# Editing a minibinder against ribosomal protein bL9

A protein surface that mixes acids, bases and nonpolar side chains poses an awkward problem: a partner must cover the greasy patches without stranding a charge away from water or crowding it against a like charge. The large ribosomal subunit protein bL9 from Bacillota presented such a surface to a helical binder of 93 residues.

Target sequence: MKVILLKDVKKVGKADELKEVSDGYARNFLIPKGLAMAASPANLKAYEQEMQKRAANEAELKKQAEKTAEELKGVTLEFQLSQGAGGHVFGTISSKQIAVALAQKGFPVEKRKIMMTDPVDSLGTTKVKIDLYHGQVIGEVDVHVSAKN

Starting binder: MLSEEEQLRRARELLEYVFDNERFYRRLVRGVAREGGYDPEYVERLRREKGDRPRFANAFLFRVRIHGIANPEEKRRTLRFILEFSEEVEREA

Predicted structure:
Amino acid sequence: MKVILLKDVKKVGKADELKEVSDGYARNFLIPKGLAMAASPANLKAYEQEMQKRAANEAELKKQAEKTAEELKGVTLEFQLSQGAGGHVFGTISSKQIAVALAQKGFPVEKRKIMMTDPVDSLGTTKVKIDLYHGQVIGEVDVHVSAKN
Amino acid sequence: MLSEEEQLRRARELLEYVFDNERFYRRLVRGVAREGGYDPEYVERLRREKGDRPRFANAFLFRVRIHGIANPEEKRRTLRFILEFSEEVEREA
């Protein structure tokens, strides 16, 4: 019989999965122990409706991320770093500073989503990538650094 | 009296907040284990695998709704705990 797992069950599956198991195992162990519920037509319909709600929520989050990625194309974040004798640049622009600047422009993002291997330490424009949706939607923002006199 | 939909909306806000707050996250896990029978390993797997606040909250609430098909009273206890815990977090944060 088909069952919807309510908890992880070793050698059967993970919570929230629809699985086929023997009738005896379901009726005498899984269901009485609260580890699964029968996938009756009513339960299966309710389960599928909840799956659709979950998919719709994920699709909306992705759609919002795609809109943000498009909007970021027109955004430049301005920073200044000190430049010393011989043209040496002192300091860096961190992901925290980029997150703060983005929030001030109306794009609140978590700093851990800013895909920087190294802080920005050079003058000019650097394109910085942002993970806006679980690696599937990548935005870019221009980070422009000028010399402070 | 809050509707179920409003209860789920408020629960989502708490779940997103505790995702990055280890102290409150641990209290959430203990509470839902007590009130809803949630396996702490399952909740940690959701947190790790979903990787961000909205996806963690969505996955957690999916579980709450599915569990409520089989166990409406446990769903009510779980949501009640989460809403009460949300008020505690607001006072402490």

All structures and binding effects described here were computed, not measured.

Initially, the binder's fourth helix lay against target residues including M37, Y47, E50 and R54, with helix 3 alongside. A script chose the edits and applied them to the incumbent, the best design so far. Edits were carried forward only when a variant displaced the incumbent.

## Variant 1: R12I/E49Y/A59S

Binder R12, in helix 1, had no consistent partner. E49 in helix 3 grazed target K14 and H134, and A59 in helix 4 grazed target R54. After R12I/E49Y/A59S, the binder was predicted to hold the target more loosely than the incumbent did. It could not be placed reliably. Removing an acid near target K14 may have hurt, but the edits were not separated.

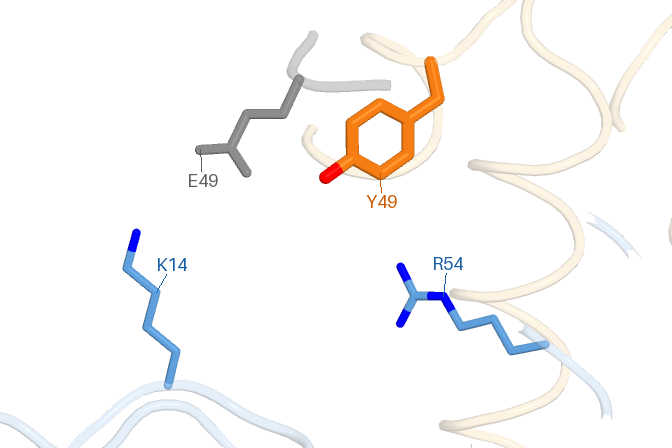
E49Y overlaid on the earlier pose near target K14 and R54, with the old side chain gray, the new one orange and target residues blue. Only one of the repeated predictions is pictured each time, with dashes for its possible hydrogen bonds; only those that persist from model to model count as bonds in the text.

## Variant 2: K50Y/A70Y/A93S

Binder K50, in helix 3, lay near the like-charged target R54 and made a backbone hydrogen bond to target H134. A70 in helix 4 rested on target M37, while the binder's terminal A93 had no lasting contact. Put simply, K50Y/A70Y/A93S made the modelled binder stick less tightly. Its position became uncertain. Tyrosine may have been too bulky beside target M37, although the other edits could have contributed.

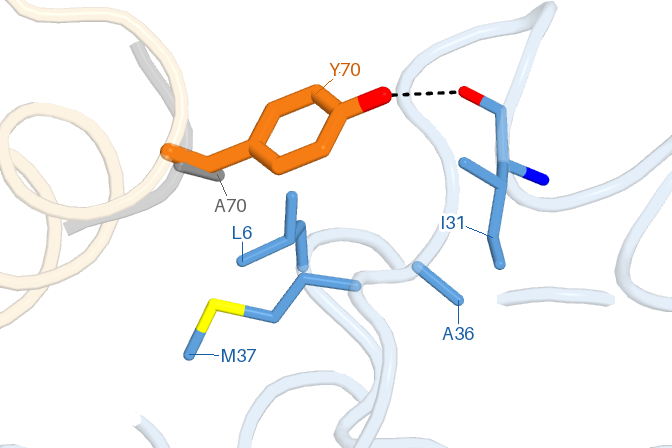
A70Y with target L6, I31, A36 and M37.

## Variant 3: G37D

G37, in a binder loop, brushed target K7. The G37D change decreased the binder's predicted affinity. No dependable binding geometry emerged. An acid might seem to suit a neighbouring lysine, but glycine permits unusual backbone angles, which this loop perhaps needed.

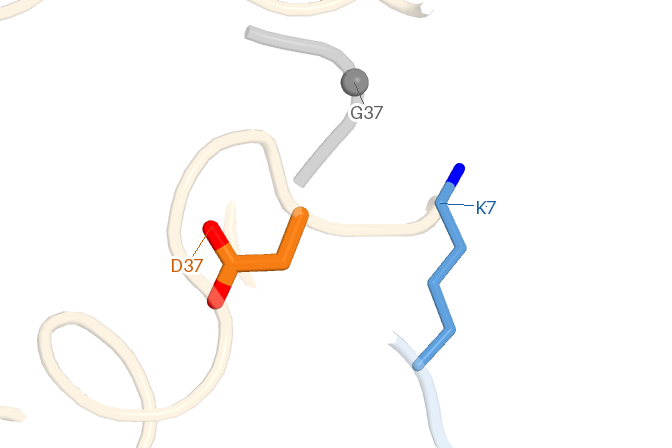
G37D overlaid on the earlier pose beside target K7.

## Variant 4: I69T

Binder I69, in helix 4, nestled against target M37 and A46. The model suggested that I69T left affinity lower than before. The new contacts could not be assigned, but threonine is smaller and more polar than isoleucine and probably covered this nonpolar patch less well.

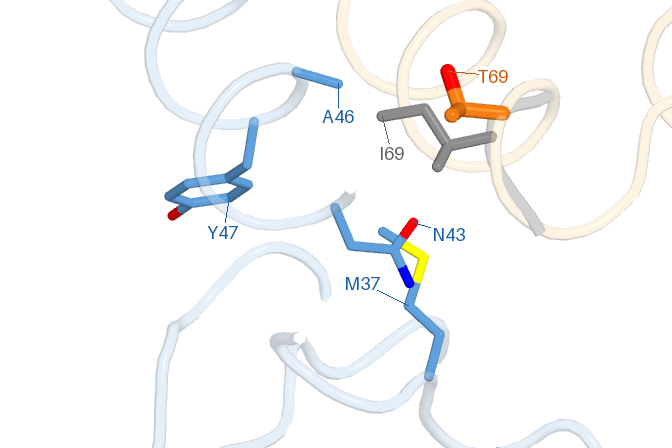
I69T overlaid on the earlier pose with target M37, N43, A46 and Y47.

## Variant 5: R55K/R65L/I66V

In binder helix 4, R55 formed a salt bridge with target E58 and both touched and hydrogen-bonded to target H134. Binder R65 paired with target E50, and I66 lay against target Y47 and E50. After R55K/R65L/I66V, the binder was expected to grip more loosely than the incumbent. The complex was poorly defined. Leucine cannot form a salt bridge and valine offers less surface than isoleucine, so several explanations remained open.

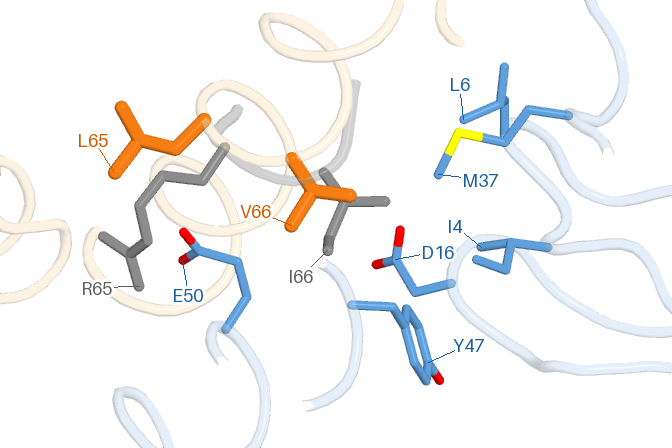
I66V and R65L overlaid on the earlier pose near target M37, Y47 and E50.

## Variant 6: R45Y

Binder R45, in helix 3, formed a salt bridge with target D8 while lying near the positive target K14. In short, R45Y made the binder stick less tightly in the prediction. No trustworthy placement resulted. The attraction to D8 was presumably worth more than any relief from repulsion by K14.

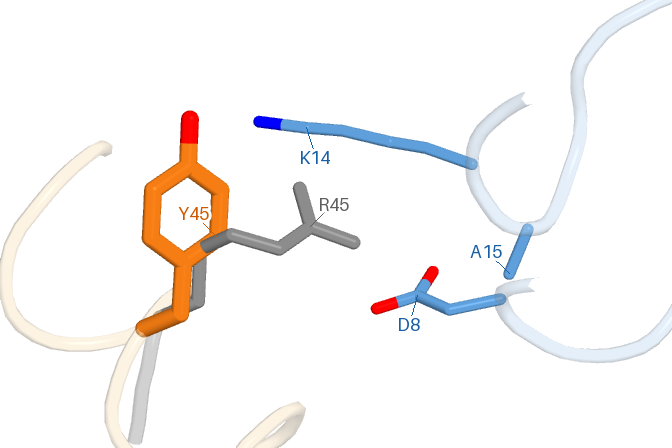
R45Y overlaid on the earlier pose with target D8, K14 and A15.

## Variant 7: R53S/I66L/L79R

In binder helix 4, R53 paired with target E110, and I66 touched target Y47 and E50. Binder L79, in helix 5, had no regular partner on the target. Together, the changes decreased computed affinity. The binding mode was unresolved. A lost ion pair, different branching at position 66 or a charge disturbing the binder's own fold could each have been responsible.

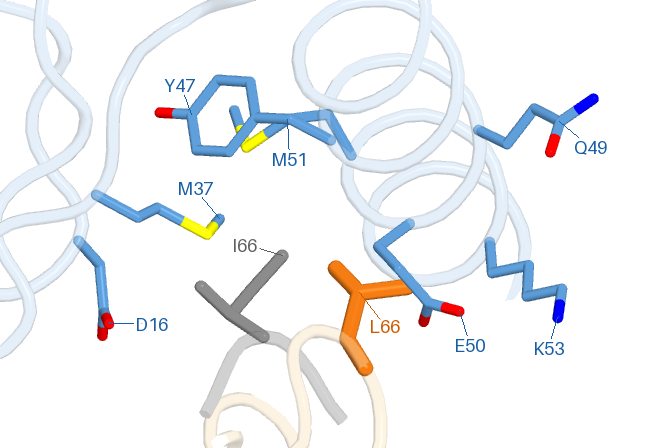
I66L overlaid on the earlier pose near target D16, Y47, E50 and M51.

## Variant 8: P54E/R55K/N58E

Early in binder helix 4, P54 rested on target L61, R55 engaged target E58 and H134, and N58 skimmed target N57, E58 and L61. The model suggested that P54E/R55K/N58E left affinity higher than before, and this variant became the incumbent.

The binder's new E58 lay along target R54 and hydrogen-bonded to target N57. Binder K55 still touched target H134 but lacked the arginine's salt bridge and hydrogen bond, and binder E54 only grazed target K113 and H134. Elsewhere, binder H67 settled on target L6, binder R53 approached the like-charged target R112, and binder Y42 lost its contacts with target A15 and D16. Adding acids near the target's basic residues plausibly helped, though no single edit could be credited.

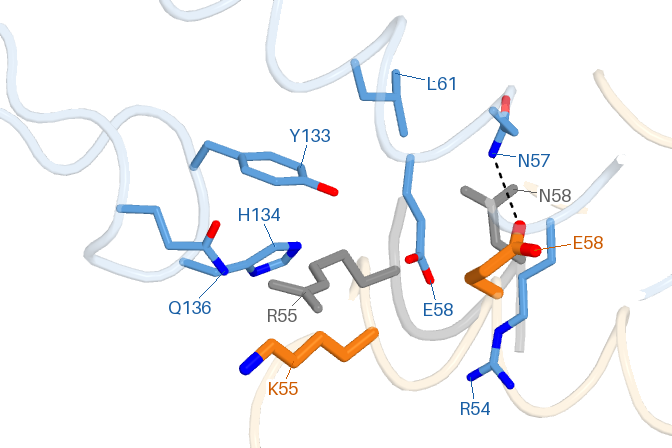
R55K and N58E with target R54, N57, E58, L61 and H134.

## Variant 9: F62L

Binder F62, midway along helix 4, pressed against target E50, M51 and R54. After F62L, the modelled binder held on more loosely than the incumbent. Its location was uncertain. Leucine is also hydrophobic, but probably could not match the broad ring in covering a methionine and the carbon stems of two charged residues.

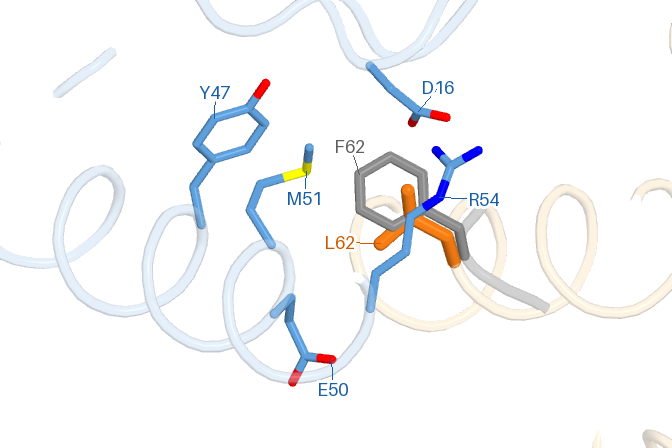
F62L among target D16, Y47, E50, M51 and R54.

## Variant 10: R12D

In the incumbent, binder R12 of helix 1 just reached target N57. Put simply, R12D was predicted to make the binder stick more tightly, and the edit was kept.

D12 made no persistent contact with the target. Binder E58 gained a salt bridge with target R54, while binder D52 lost a hydrogen bond to target H134. Contacts at position 12 did not explain the gain, so the charge reversal may have acted indirectly.

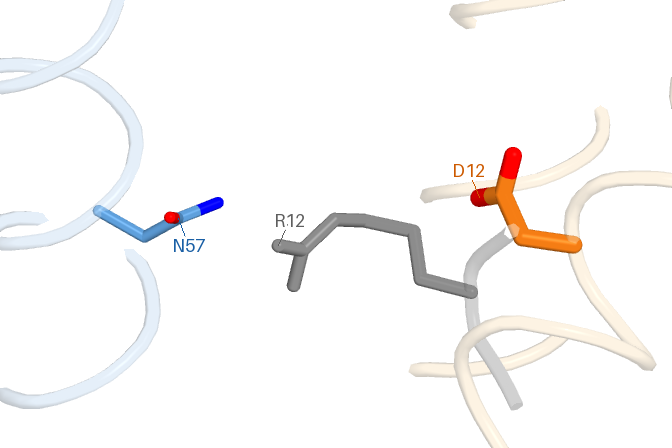
R12D beside target N57.

## Variant 11: A70I

The methyl group of binder A70 sat against target M37. The A70I change greatly decreased predicted affinity. The binder no longer had a well-defined position. As with the earlier tyrosine, crowding was a plausible cause: this close approach seemed to leave little room even for a nonpolar addition.

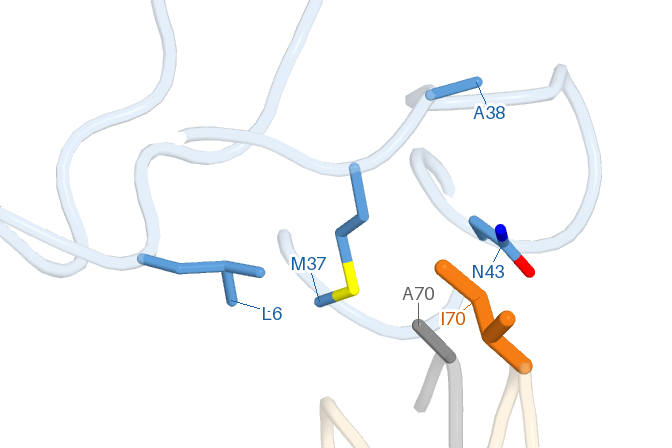
A70I with target L6, M37, A38 and N43.

## Variant 12: R63N

Binder R63, in helix 4, hydrogen-bonded to the backbone of target L6 and formed a salt bridge with target D16. The model suggested that R63N left affinity far lower than before. No reliable contacts could be read. Asparagine can donate hydrogen bonds, but it may have been too short to reach the target backbone.

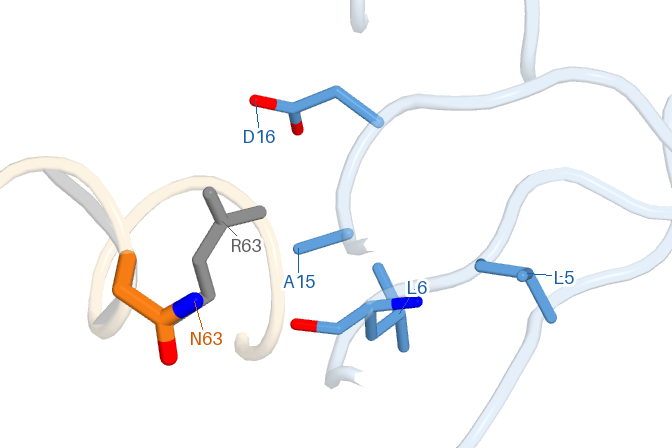
R63N overlaid on the earlier pose with target L5, L6, A15 and D16.

## Variant 13: E54D/E58N/A70G

By this stage, binder E54 formed salt bridges with target R112 and K113 and touched H134, despite the nearby target E110. Binder E58 paired with target R54 near the target's own E58, and binder A70 met target M37. After E54D/E58N/A70G, the predicted hold was far looser than the incumbent's. No clear arrangement emerged. Every edit shortened a contacting side chain and introduced a poorer helix former, so any of them could have mattered.

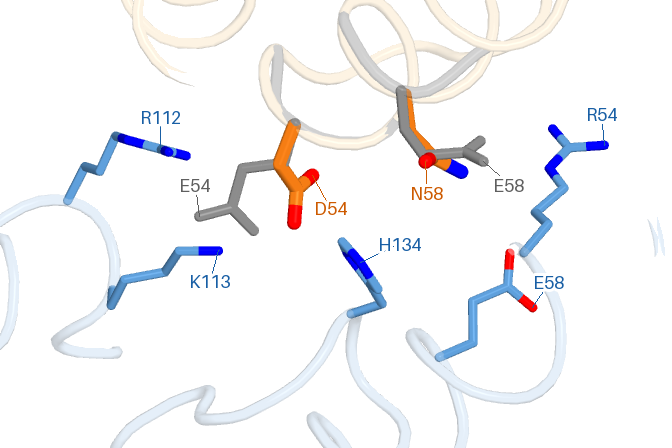
E54D and E58N overlaid on the earlier pose with target R54, E58, R112, K113 and H134.

## Variant 14: E58G

Binder E58 both lay against target R54 and balanced its charge, although target E58 was close. In brief, E58G made the computed binder stick far less tightly. It adopted a different pose, in which G58 had no stable target contact. The glutamate had probably helped fix the binder's orientation, and glycine may also have weakened helix 4.

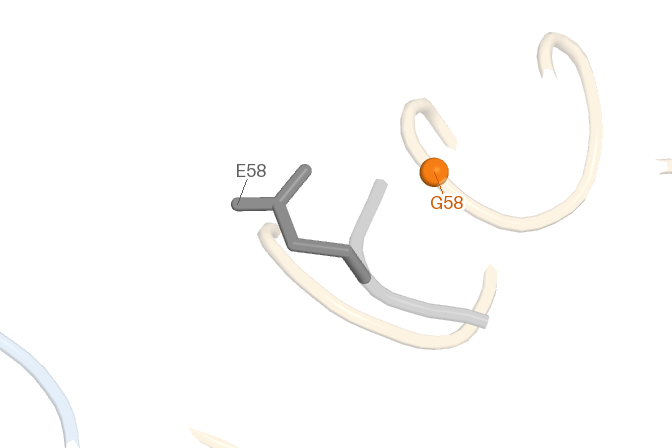
E58G, with the old binder overlaid on the new pose and no target residue near enough to draw.

## Variant 15: K55R/I66V/H67L

Along binder helix 4, K55 touched target H134, I66 touched target Y47 and E50, and H67 touched target L6 and K7. The combined change decreased the binder's expected affinity.

Binder R55 kept the contact with target H134 and added a hydrogen bond to it, and binder D52 gained one too. However, V66 retained only target Y47, and L67 had no consistent partner. The lost packing apparently outweighed the added hydrogen bonds.

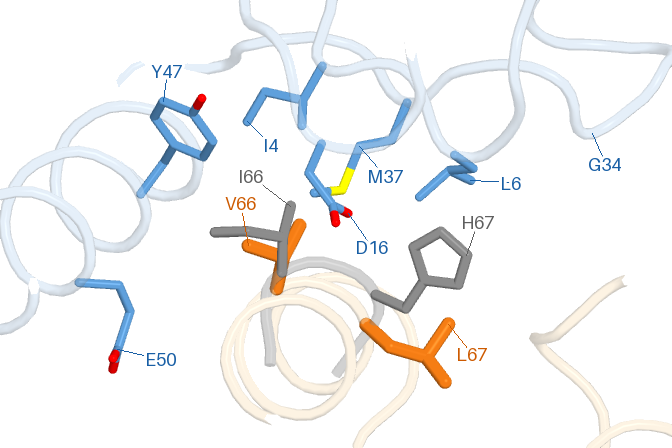
I66V and H67L near target L6, D16, M37, Y47 and E50.

## Variant 16: D52Q

Binder D52, in the loop before helix 4, made only glancing contact with target R112 and H134. The model suggested that D52Q left affinity far lower than before. The variant could not be positioned with confidence, and such light contacts did not explain so large a loss. Aspartate may have supplied useful negative charge near R112 or capped the start of the helix.

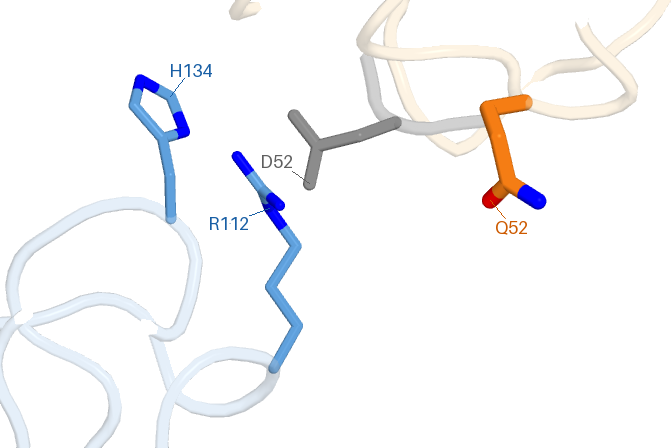
D52Q overlaid on the earlier pose beside target R112 and H134.

## Variant 17: R65A

Binder R65, in helix 4, lay along target E50 and formed a salt bridge with it. After R65A, the binder was predicted to hold on far more loosely than the incumbent. Its placement was doubtful. Alanine removed both charge and contact surface, and either loss could have been costly.

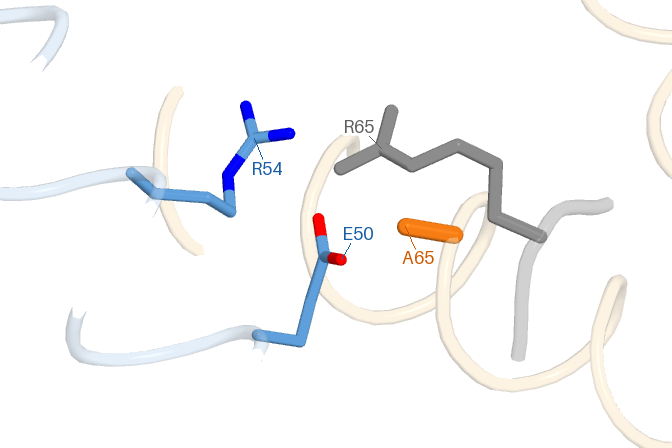
R65A with target E50 and R54.

## Variant 18: R63Q

Binder R63 linked the backbone of target L6, through a hydrogen bond, with target D16, through a salt bridge. Put simply, R63Q made the modelled binder stick far more tightly, and this variant became the incumbent.

Q63 preserved the backbone hydrogen bond and rested against D16 without an ion pair. Binder F62 also reached target D16, while target K14 gained packing from binder R45 and a salt bridge from binder E49. Glutamine is one methylene longer than asparagine yet more compact than arginine. It plausibly reached the backbone while letting neighbouring residues fit more closely.

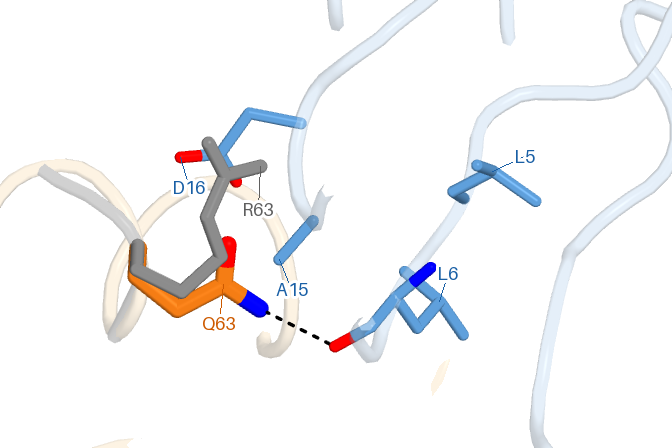
R63Q with target L5, L6, A15 and D16.

## The resulting design: R12D/P54E/R55K/N58E/R63Q

Variant 18 was the best design overall. Its interface was modelled with confidence, and its predicted binding was far better than that of the starting binder.

Final sequence: MLSEEEQLRRADELLEYVFDNERFYRRLVRGVAREGGYDPEYVERLRREKGDREKFAEAFLFQVRIHGIANPEEKRRTLRFILEFSEEVEREA

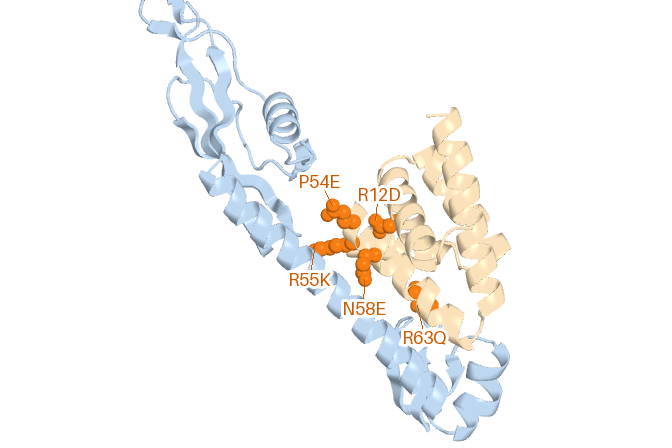
The whole final complex, with the target pale blue, the binder pale orange and side chains that differ from the start as orange spheres.

## What the target wanted from a binder

The predictions favored an interface carried by binder helix 4. Its nonpolar centre called for an aromatic ring at 62 against target E50, M51 and R54, a sizeable hydrophobic residue at 69 against target M37 and A46, and a small alanine at 70. Isoleucine appeared to suit 66, although it was replaced only alongside other edits.

Around that centre, they favored matched charges: binder R45 with target D8, binder R65 with target E50, binder E58 with target R54, and binder D52 near target R112. Binder E54 fitted this pattern beside target R112 and K113, but was never tested alone. Position 63 did best with glutamine, a neutral donor able to reach the target backbone. At the margins, aspartate was preferred to arginine at 12, and glycine to aspartate at 37.

The changes to avoid, according to these predictions, were adding bulk at 70, shrinking 62 or 69, shortening 63 to asparagine, and replacing the charged residues at 45, 52, 58 or 65 with neutral ones.